# Substitutions in a minibinder against a Takahashivirus phage protein

The target is a phage protein from Takahashivirus.

Target sequence: MNKRYNKNEQLANELRDFIIENEFTNVRIYFNNKAYDWCSSSKEPILINNIRPTEYFPTANNKTVSMSFEGNLYYPMNFGDNDNDFTTYNTIKSIFKRYGYYFEFGDAWNLTAYDL

Starting minibinder sequence: DLLSRWSSAGIEMHEAMRADDIPEALRAADEAEALYEQIMAAYDEFPPEDREFIEEVVIRDNRFARRDRAELERRQ

Predicted starting complex, target first:
Amino acid sequence: MNKRYNKNEQLANELRDFIIENEFTNVRIYFNNKAYDWCSSSKEPILINNIRPTEYFPTANNKTVSMSFEGNLYYPMNFGDNDNDFTTYNTIKSIFKRYGYYFEFGDAWNLTAYDL
Amino acid sequence: DLLSRWSSAGIEMHEAMRADDIPEALRAADEAEALYEQIMAAYDEFPPEDREFIEEVVIRDNRFARRDRAELERRQ
Repeated sequence: MNKRYNKNEQLANELRDFIIENEFTNVRIYFNNKAYDWCSSSKEPILINNIRPTEYFPTANNKTVSMSFEGNLYYPMNFGDNDNDFTTYNTIKSIFKRYGYYFEFGDAWNLTAYDL
Repeated sequence: DLLSRWSSAGIEMHEAMRADDIPEALRAADEAEALYEQIMAAYDEFPPEDREFIEEVVIRDNRFARRDRAELERRQ
């Protein structure tokens, strides 16, 4: 089994658990030609197979992990949580870092991982 | 505090854009730009952890805000 495939699965699952625990919605996590997808008000994601992030935003990458966040994760990622609290942004950043990635935003509502 | 005020202006701009309130979005964009300039002028006075956030988030999102401002002006 490909080491990158397994790394991306583990990263996506950790991100998924973080999103569930913090009750974020309208998030997608793209990994390994799949995506976890939260609609509005849904606590649990569905798994979409045969989906490629490059069809949804141009800065996406089919070989790493990409995210979109148009719900209540948008503000923490762009403006902080509250009163100079950047815990959510820094937590997500460190989750990616544990898997050997940094990320860059393609727009205010999406990001894509790159190898450190 | 400058970072909190910058965040509030950014949120106000985003909310106004979602409501299609172009005059309010432009007002908030002006406020965010003014606060950005004050943050950058005072950059060396921030603690190291705040400087890291400025470099990674504030500078990045100011680019997005300027792009969005230009689009709002075209619609006006």

All structures and binding effects described here are computed estimates and have not been confirmed by experiment.

## Design 1: p.Ser4Asp/p.Phe64Ser

The predicted interaction between the target and the p.Ser4Asp/p.Phe64Ser variant suffers greatly relative to the parent sequence (the best design so far, here the starting binder). In the parent, Ser4 of binder helix 1 hydrogen-bonds to target Asn84, and Phe64 of helix 3 rests against target Phe105, Asp107 and Ala108. The variant cannot be placed reliably on the target. Serine is probably too small to cover the same surface as the ring, although the new charge at position 4 may also matter.

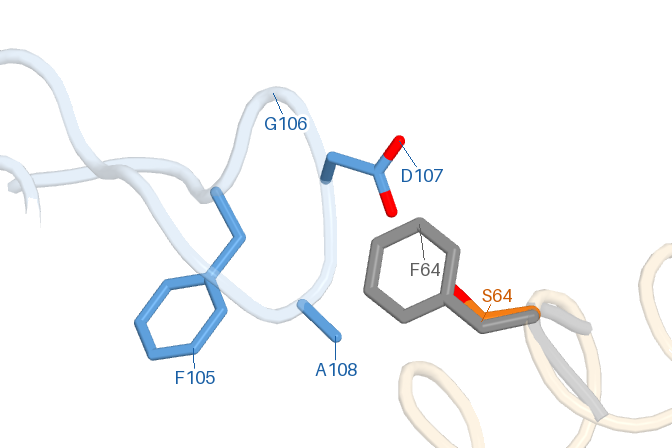
Position 64 in p.Phe64Ser, overlaid on the parent pose near target Phe105, Asp107 and Ala108, with the old side chain gray, the new one orange and target residues blue. In every panel, a dashed line is a polar contact in that particular model; the text follows the consensus of the predictions, so the two can differ.

## Design 2: p.Asp50Gln/p.Val57Thr

The effect of p.Asp50Gln/p.Val57Thr is to raise predicted affinity. Both positions lie in helix 3. Asp50 has no stable contact, whereas the longer, neutral Gln50 reaches target Asn84. Val57 touches target Asn78 and Tyr89; Thr57 retains only Asn78, a polar neighbor that may suit its hydroxyl group. Binder Phe53 also gains packing against target Phe79, while binder Ser7 loses its own. Neither substitution can be credited separately, and both enter the parent sequence.

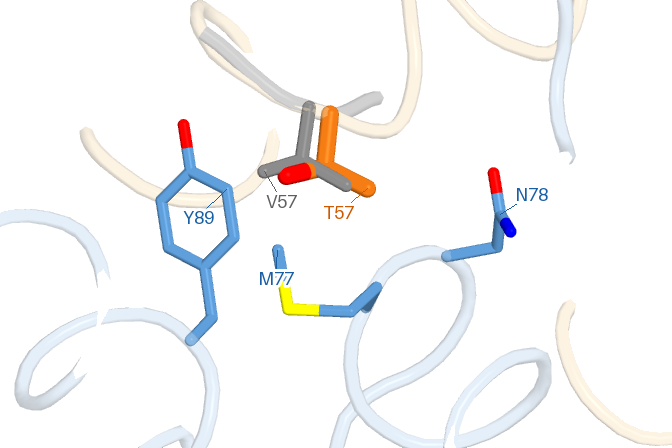
The p.Val57Thr substitution beside target Met77, Asn78 and Tyr89.

## Design 3: p.His14Tyr/p.Arg18Gln/p.Arg60Leu/p.Arg67Val

The predicted consequence of these four substitutions is greatly weakened binding. In helix 1 of the parent, His14 hydrogen-bonds to target Tyr74 and lies against it and Tyr75, while Arg18 only grazes target Glu70. In helix 3, Arg60 bonds to the backbone of target Met77 and packs against Phe105, and Arg67 forms a salt bridge with target Asp107. The variant's binding mode is uncertain, but leucine and valine cannot supply those polar interactions.

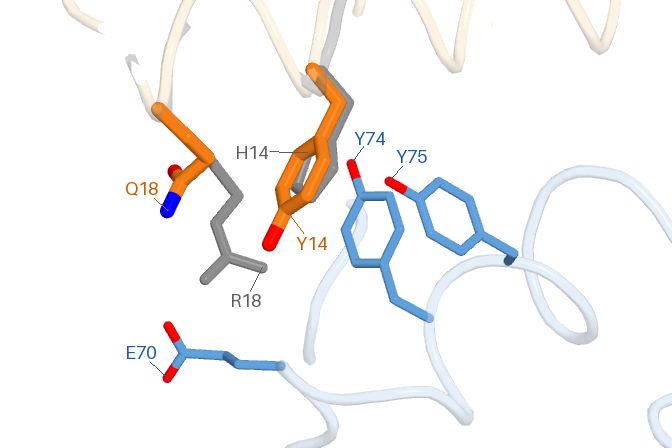
The p.His14Tyr and p.Arg18Gln substitutions, overlaid on the parent pose near target Glu70, Tyr74 and Tyr75.

## Design 4: p.Gln50Arg/p.Arg60Asn

The p.Gln50Arg/p.Arg60Asn variant is predicted to bind much less strongly than the parent sequence. No dependable complex emerges. Asparagine can donate hydrogen bonds but may be too short to reach target Met77 and Phe105 as Arg60 does. Arg50 also places a bulky charged group where glutamine meets target Asn84.

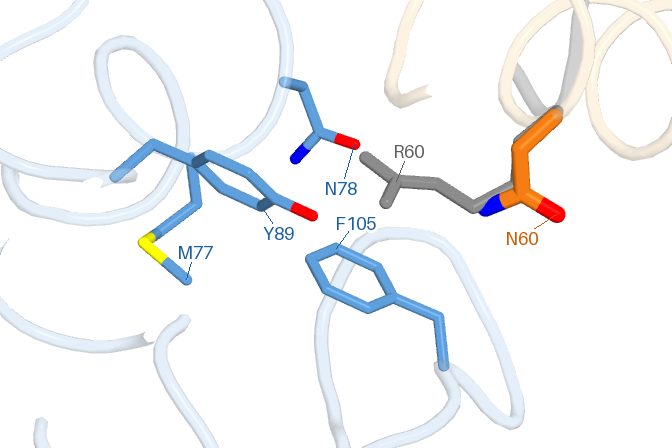
The p.Arg60Asn substitution, overlaid on the parent pose near target Met77, Tyr89 and Phe105.

## Design 5: p.Glu49Val/p.Phe64Ile

The modelled interaction with the p.Glu49Val/p.Phe64Ile variant suffers severely. Its placement is unresolved. Glu49, in helix 3, only brushes target Phe86 in the parent, so suspicion falls mainly on position 64. Isoleucine is hydrophobic, but its branched side chain lacks the flat face that phenylalanine presents to target Phe105, Asp107 and Ala108.

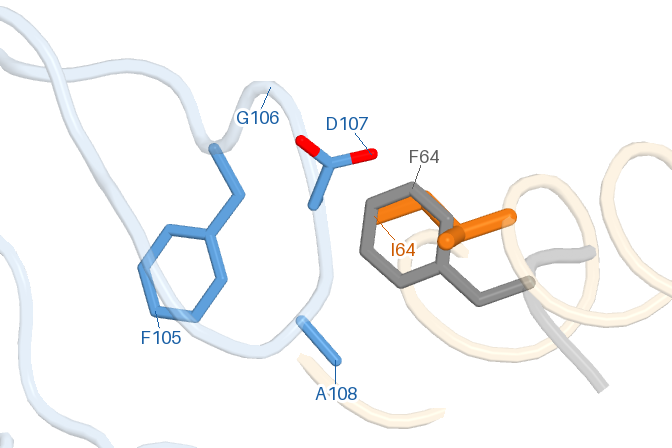
The p.Phe64Ile substitution with target residues Phe105 through Ala108.

## Design 6: p.Glu15Lys/p.Arg18Ala/p.Glu56Pro/p.Phe64Glu

These four substitutions sharply lower predicted affinity. In the parent, Glu15 hydrogen-bonds to target Tyr75, Arg18 is peripheral, and Glu56 pairs with target Lys93. With no trustworthy model of the variant complex, several causes are plausible. Lys15 cannot accept a hydrogen bond, Pro56 removes the charge and may distort helix 3, and Glu64 puts an acid in place of the ring beside target Asp107.

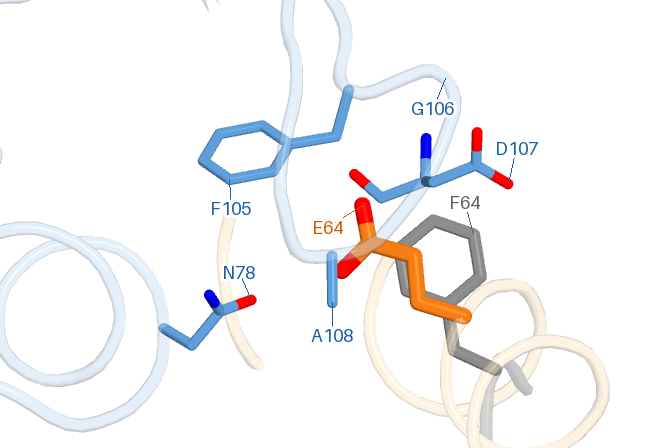
The p.Phe64Glu substitution near target Asn78, Phe105, Asp107 and Ala108.

## Design 7: p.Leu3Trp/p.Glu49Gln/p.Glu56Lys/p.Phe64Tyr

The computed consequence of this combination is much weaker binding. The variant has no well-defined position on the target. Binder Leu3 and Glu49 make only glancing contact in the parent, with target Asn84 and Phe86 respectively. Lys56 would turn the attraction to target Lys93 into repulsion. Tyr64 preserves the ring and adds a hydroxyl, but whether that is tolerated is obscured by the other changes.

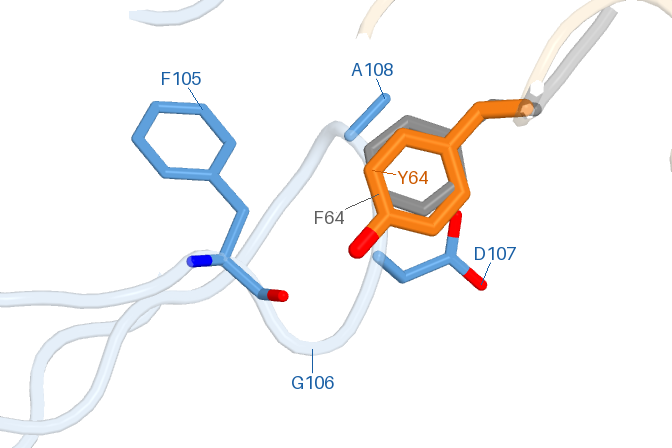
The p.Phe64Tyr substitution, overlaid on the parent pose near target Phe105, Asp107 and Ala108.

## Design 8: p.Ser7Tyr/p.Phe64Gln

The p.Ser7Tyr/p.Phe64Gln variant is expected to bind far less strongly than the parent sequence. Ser7 hydrogen-bonds to the backbone of target Phe79, a close approach that may leave no room for tyrosine. Gln64 meanwhile replaces the ring against target Phe105 with a flexible polar group. Both explanations are tentative because the complex is poorly defined.

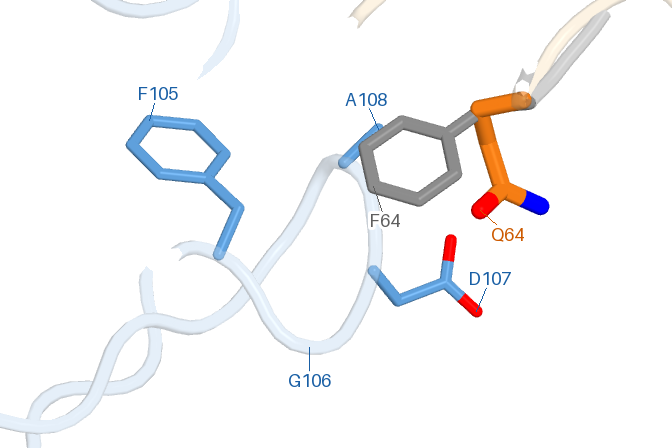
The p.Phe64Gln substitution, overlaid on the parent pose beside target residues Phe105 through Ala108.

## Design 9: p.Glu24Arg/p.Glu55Gly/p.Asp61Gln/p.Ala70Arg

The predicted interaction between the target and this variant benefits greatly. Binder positions 24 (helix 2), 55 and 70 (helix 3) have no stable target contact before or after. Asp61 touches target Asn78, whereas Gln61 extends to Phe79 as well, and a neutral amide plausibly suits this partly aromatic site better than a carboxylate.

Elsewhere, binder Leu3 settles against target Asn84 and Phe86, and Ser4 gains a hydrogen bond to Asn84, although Arg60 loses its bond to the target Met77 backbone. The substitutions also make the binder less acidic, so the gain cannot be assigned to Gln61 alone. All four join the parent sequence.

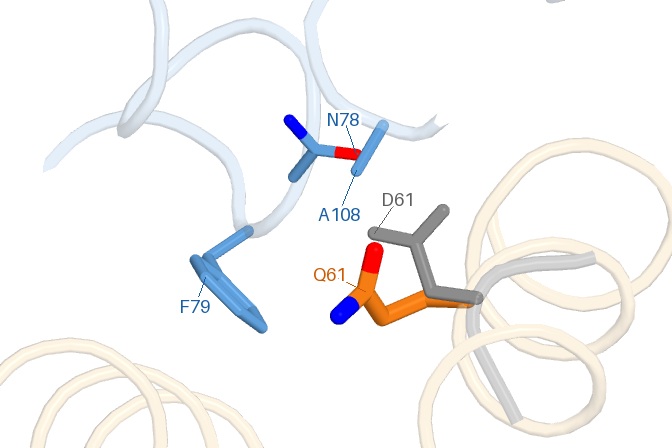
The p.Asp61Gln substitution with target Asn78, Phe79 and Ala108.

## Design 10: p.Trp6Phe/p.Gln50Glu/p.Glu56Gln/p.Arg67His

This set of substitutions markedly lowers computed affinity. In the new parent, Trp6 packs against target Phe79 and Gln50 against target Phe86. Glu56 engages target Tyr89 and Lys93, and Arg67 pairs with target Asp107. The variant cannot be positioned with confidence. Gln56 and the mostly neutral His67 probably forfeit the salt bridges, while Phe6 offers a smaller ring and Glu50 brings charge to an aromatic contact.

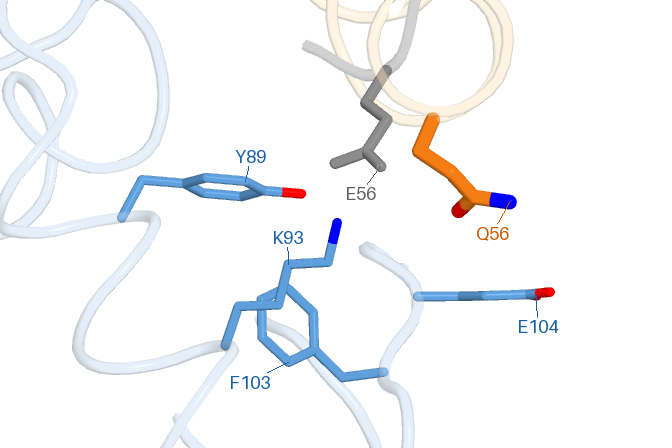
The p.Glu56Gln substitution near target Tyr89 and Lys93.

## Design 11: p.Ser4Asn/p.Arg18Glu/p.Glu52Lys/p.Phe64Leu

The predicted consequence of these changes is substantially weakened binding. Asn4 still hydrogen-bonds to target Asn84, now through that residue's backbone. Glu18 loses the bond that Arg18 makes to target Tyr75 in this parent. Lys52 replaces a salt bridge to target Lys93 with a nearby like charge, and Leu64 touches only target Ala108, leaving Phe105 and Asp107. Binder Leu3 also loses its packing, and Glu15 its bond to Tyr75, suggesting a widespread loosening.

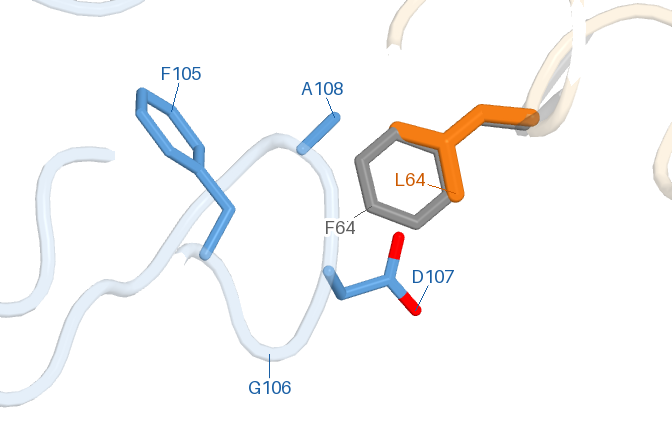
The p.Phe64Leu substitution with target Phe105, Asp107 and Ala108.

## Design 12: p.Asp1Thr/p.Glu56Trp

The p.Asp1Thr/p.Glu56Trp variant binds much less strongly than the parent sequence in the prediction. The N-terminal Asp1 hydrogen-bonds to target Asn84, which Thr1 merely skims. Trp56 finds no lasting contact in place of glutamate's hydrogen bond to target Tyr89 and salt bridge to Lys93, suggesting that charge serves this site better than bulk. Binder Leu3 and Glu49 also release target Phe86, and Ser4 loses its bond to Asn84.

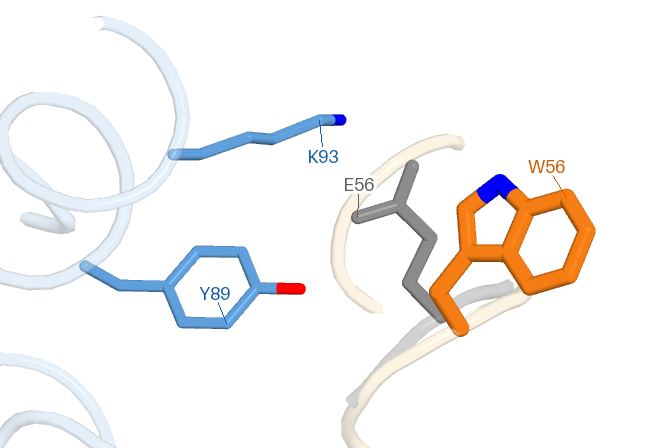
The p.Glu56Trp substitution beside target Tyr89 and Lys93.

## Design 13: p.Glu49Lys/p.Arg60Gln

The computed interaction with the p.Glu49Lys/p.Arg60Gln variant suffers heavily. Glu49 packs against target Phe86 in this parent, and Lys49 scarcely does. Gln60 keeps arginine's contact with target Phe105, while binder Gln50 and Phe53 gain contacts with target Asn84 and Tyr89, respectively. These modest shifts do not explain so large a decline.

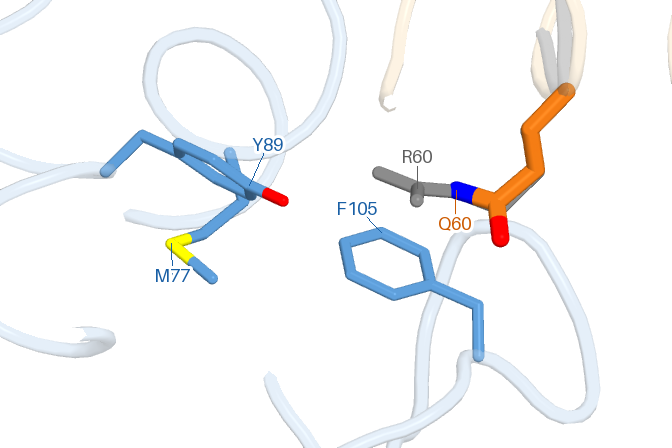
The p.Arg60Gln substitution with target Met77, Tyr89 and Phe105.

## Design 14: p.Trp6Val/p.His14Trp

The effect of p.Trp6Val/p.His14Trp is a steep fall in predicted affinity. No convincing binding mode is found. Valine offers target Phe79 much less surface than Trp6 does. At position 14, tryptophan may be too large to reproduce histidine's combination of hydrogen bonding and packing at target Tyr74 and Tyr75.

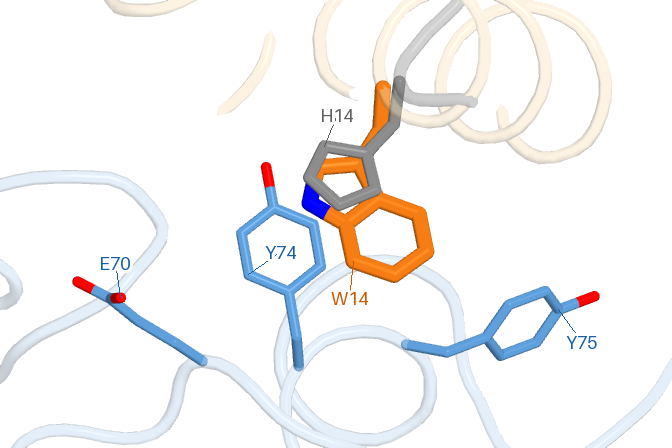
The p.His14Trp substitution near target Glu70, Tyr74 and Tyr75.

## Design 15: p.Gly10Ser/p.Arg60Ile

The expected consequence of p.Gly10Ser/p.Arg60Ile is considerably weakened binding. Ser10, in helix 1, packs against target Phe79, which glycine hardly meets, and Ile60 retains contact with target Phe105. Binder His14, Glu49 and Gln50 gain interactions with target Tyr75, Asn90 and Asn84, respectively, while Phe53 loses target Gly80. The contacts do not account for the result. Crowding at position 10 or the loss of arginine's charge could contribute.

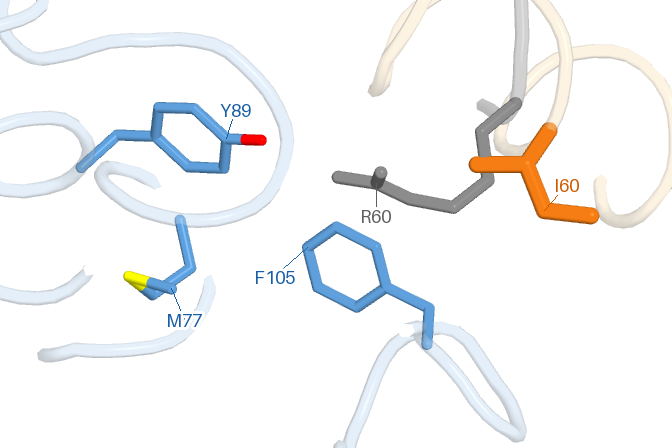
The p.Arg60Ile substitution beside target Met77, Tyr89 and Phe105.

## Design 16: p.Phe53Tyr/p.Thr57Trp

The p.Phe53Tyr/p.Thr57Trp variant is modelled to bind far less strongly than the parent sequence. In the parent, Phe53 nestles against target Phe79, Gly80 and Phe86, and Thr57, one helical turn away, meets target Asn78. Enlarging both side chains may overfill this region, although the variant's pose is too uncertain to show it.

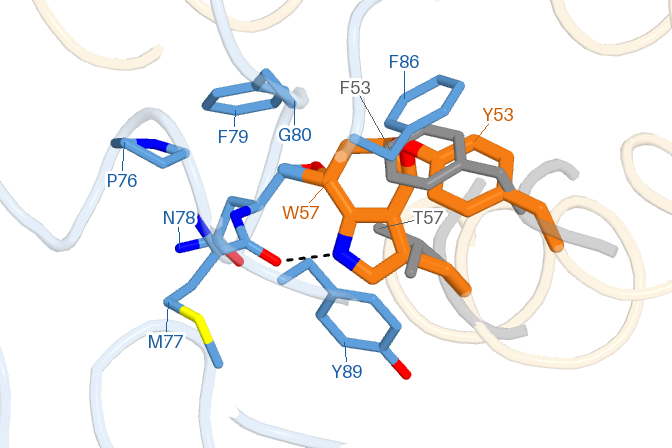
The p.Thr57Trp and p.Phe53Tyr substitutions near target Asn78, Phe79, Gly80 and Phe86.

## Design 17: p.His14Ala/p.Pro47Asp/p.Glu52Leu/p.Thr57Arg

The predicted interaction with this variant suffers greatly. Ala14 retains little of histidine's contact with target Tyr74 and Tyr75, and Leu52 gives up the salt bridge to target Lys93. Loop position 47 has no stable contact in either form. Arg57 reaches further than threonine, hydrogen-bonding to target Asn78 and the Met77 backbone and packing against Tyr89 and Phe105. Binder Arg18 and Arg60 gain bonds to the target backbone, but Leu3 and Ser4 lose their contacts around target Asn84. The new interactions apparently do not compensate for those lost.

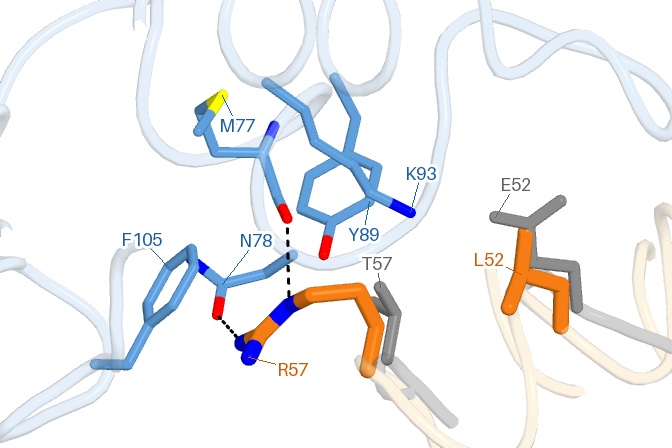
The p.Thr57Arg and p.Glu52Leu substitutions with target Met77, Asn78, Tyr89, Lys93 and Phe105.

## Final sequence and interface preferences

The best design overall is design 9, which carries p.Glu24Arg/p.Asp50Gln/p.Glu55Gly/p.Val57Thr/p.Asp61Gln/p.Ala70Arg relative to the start. Its interface is modelled with confidence, and its predicted binding is far better than that of the starting binder.

Final sequence: DLLSRWSSAGIEMHEAMRADDIPRALRAADEAEALYEQIMAAYDEFPPEQREFIGETVIRQNRFARRDRRELERRQ

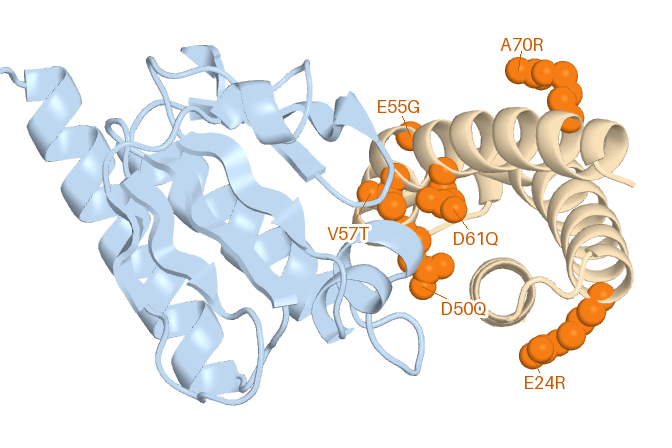
The final complex, with the target pale blue, the binder pale orange and side chains that differ from the start as orange spheres.

Every design changes several residues, so preferences at individual positions are inferences. The predictions favor nonpolar packing around target Phe79 and Phe86, supplied by binder Leu3, Trp6, Ile11 and Phe53, with small residues at positions 7 and 10. Neutral polar side chains are favored at binder positions 50, 57 and 61: glutamine, threonine and glutamine, respectively.

In helix 1, binder His14, Glu15 and Arg18 provide hydrogen bonds to the target's Tyr74 and Tyr75 patch, and Asp1 and Ser4 engage target Asn84. In helix 3, the predictions favor Phe64 and Arg60 beside target Phe105, acids at positions 52 and 56 opposite target Lys93, and Arg67 opposite target Asp107.

The predictions disfavor neutralizing or reversing those charge pairs, adding bulk at binder positions 7, 14, 53 and 57, and shrinking Trp6. Every design that replaces His14, Glu56, Arg60 or Phe64 is predicted to bind much more weakly, even when it gains contacts elsewhere.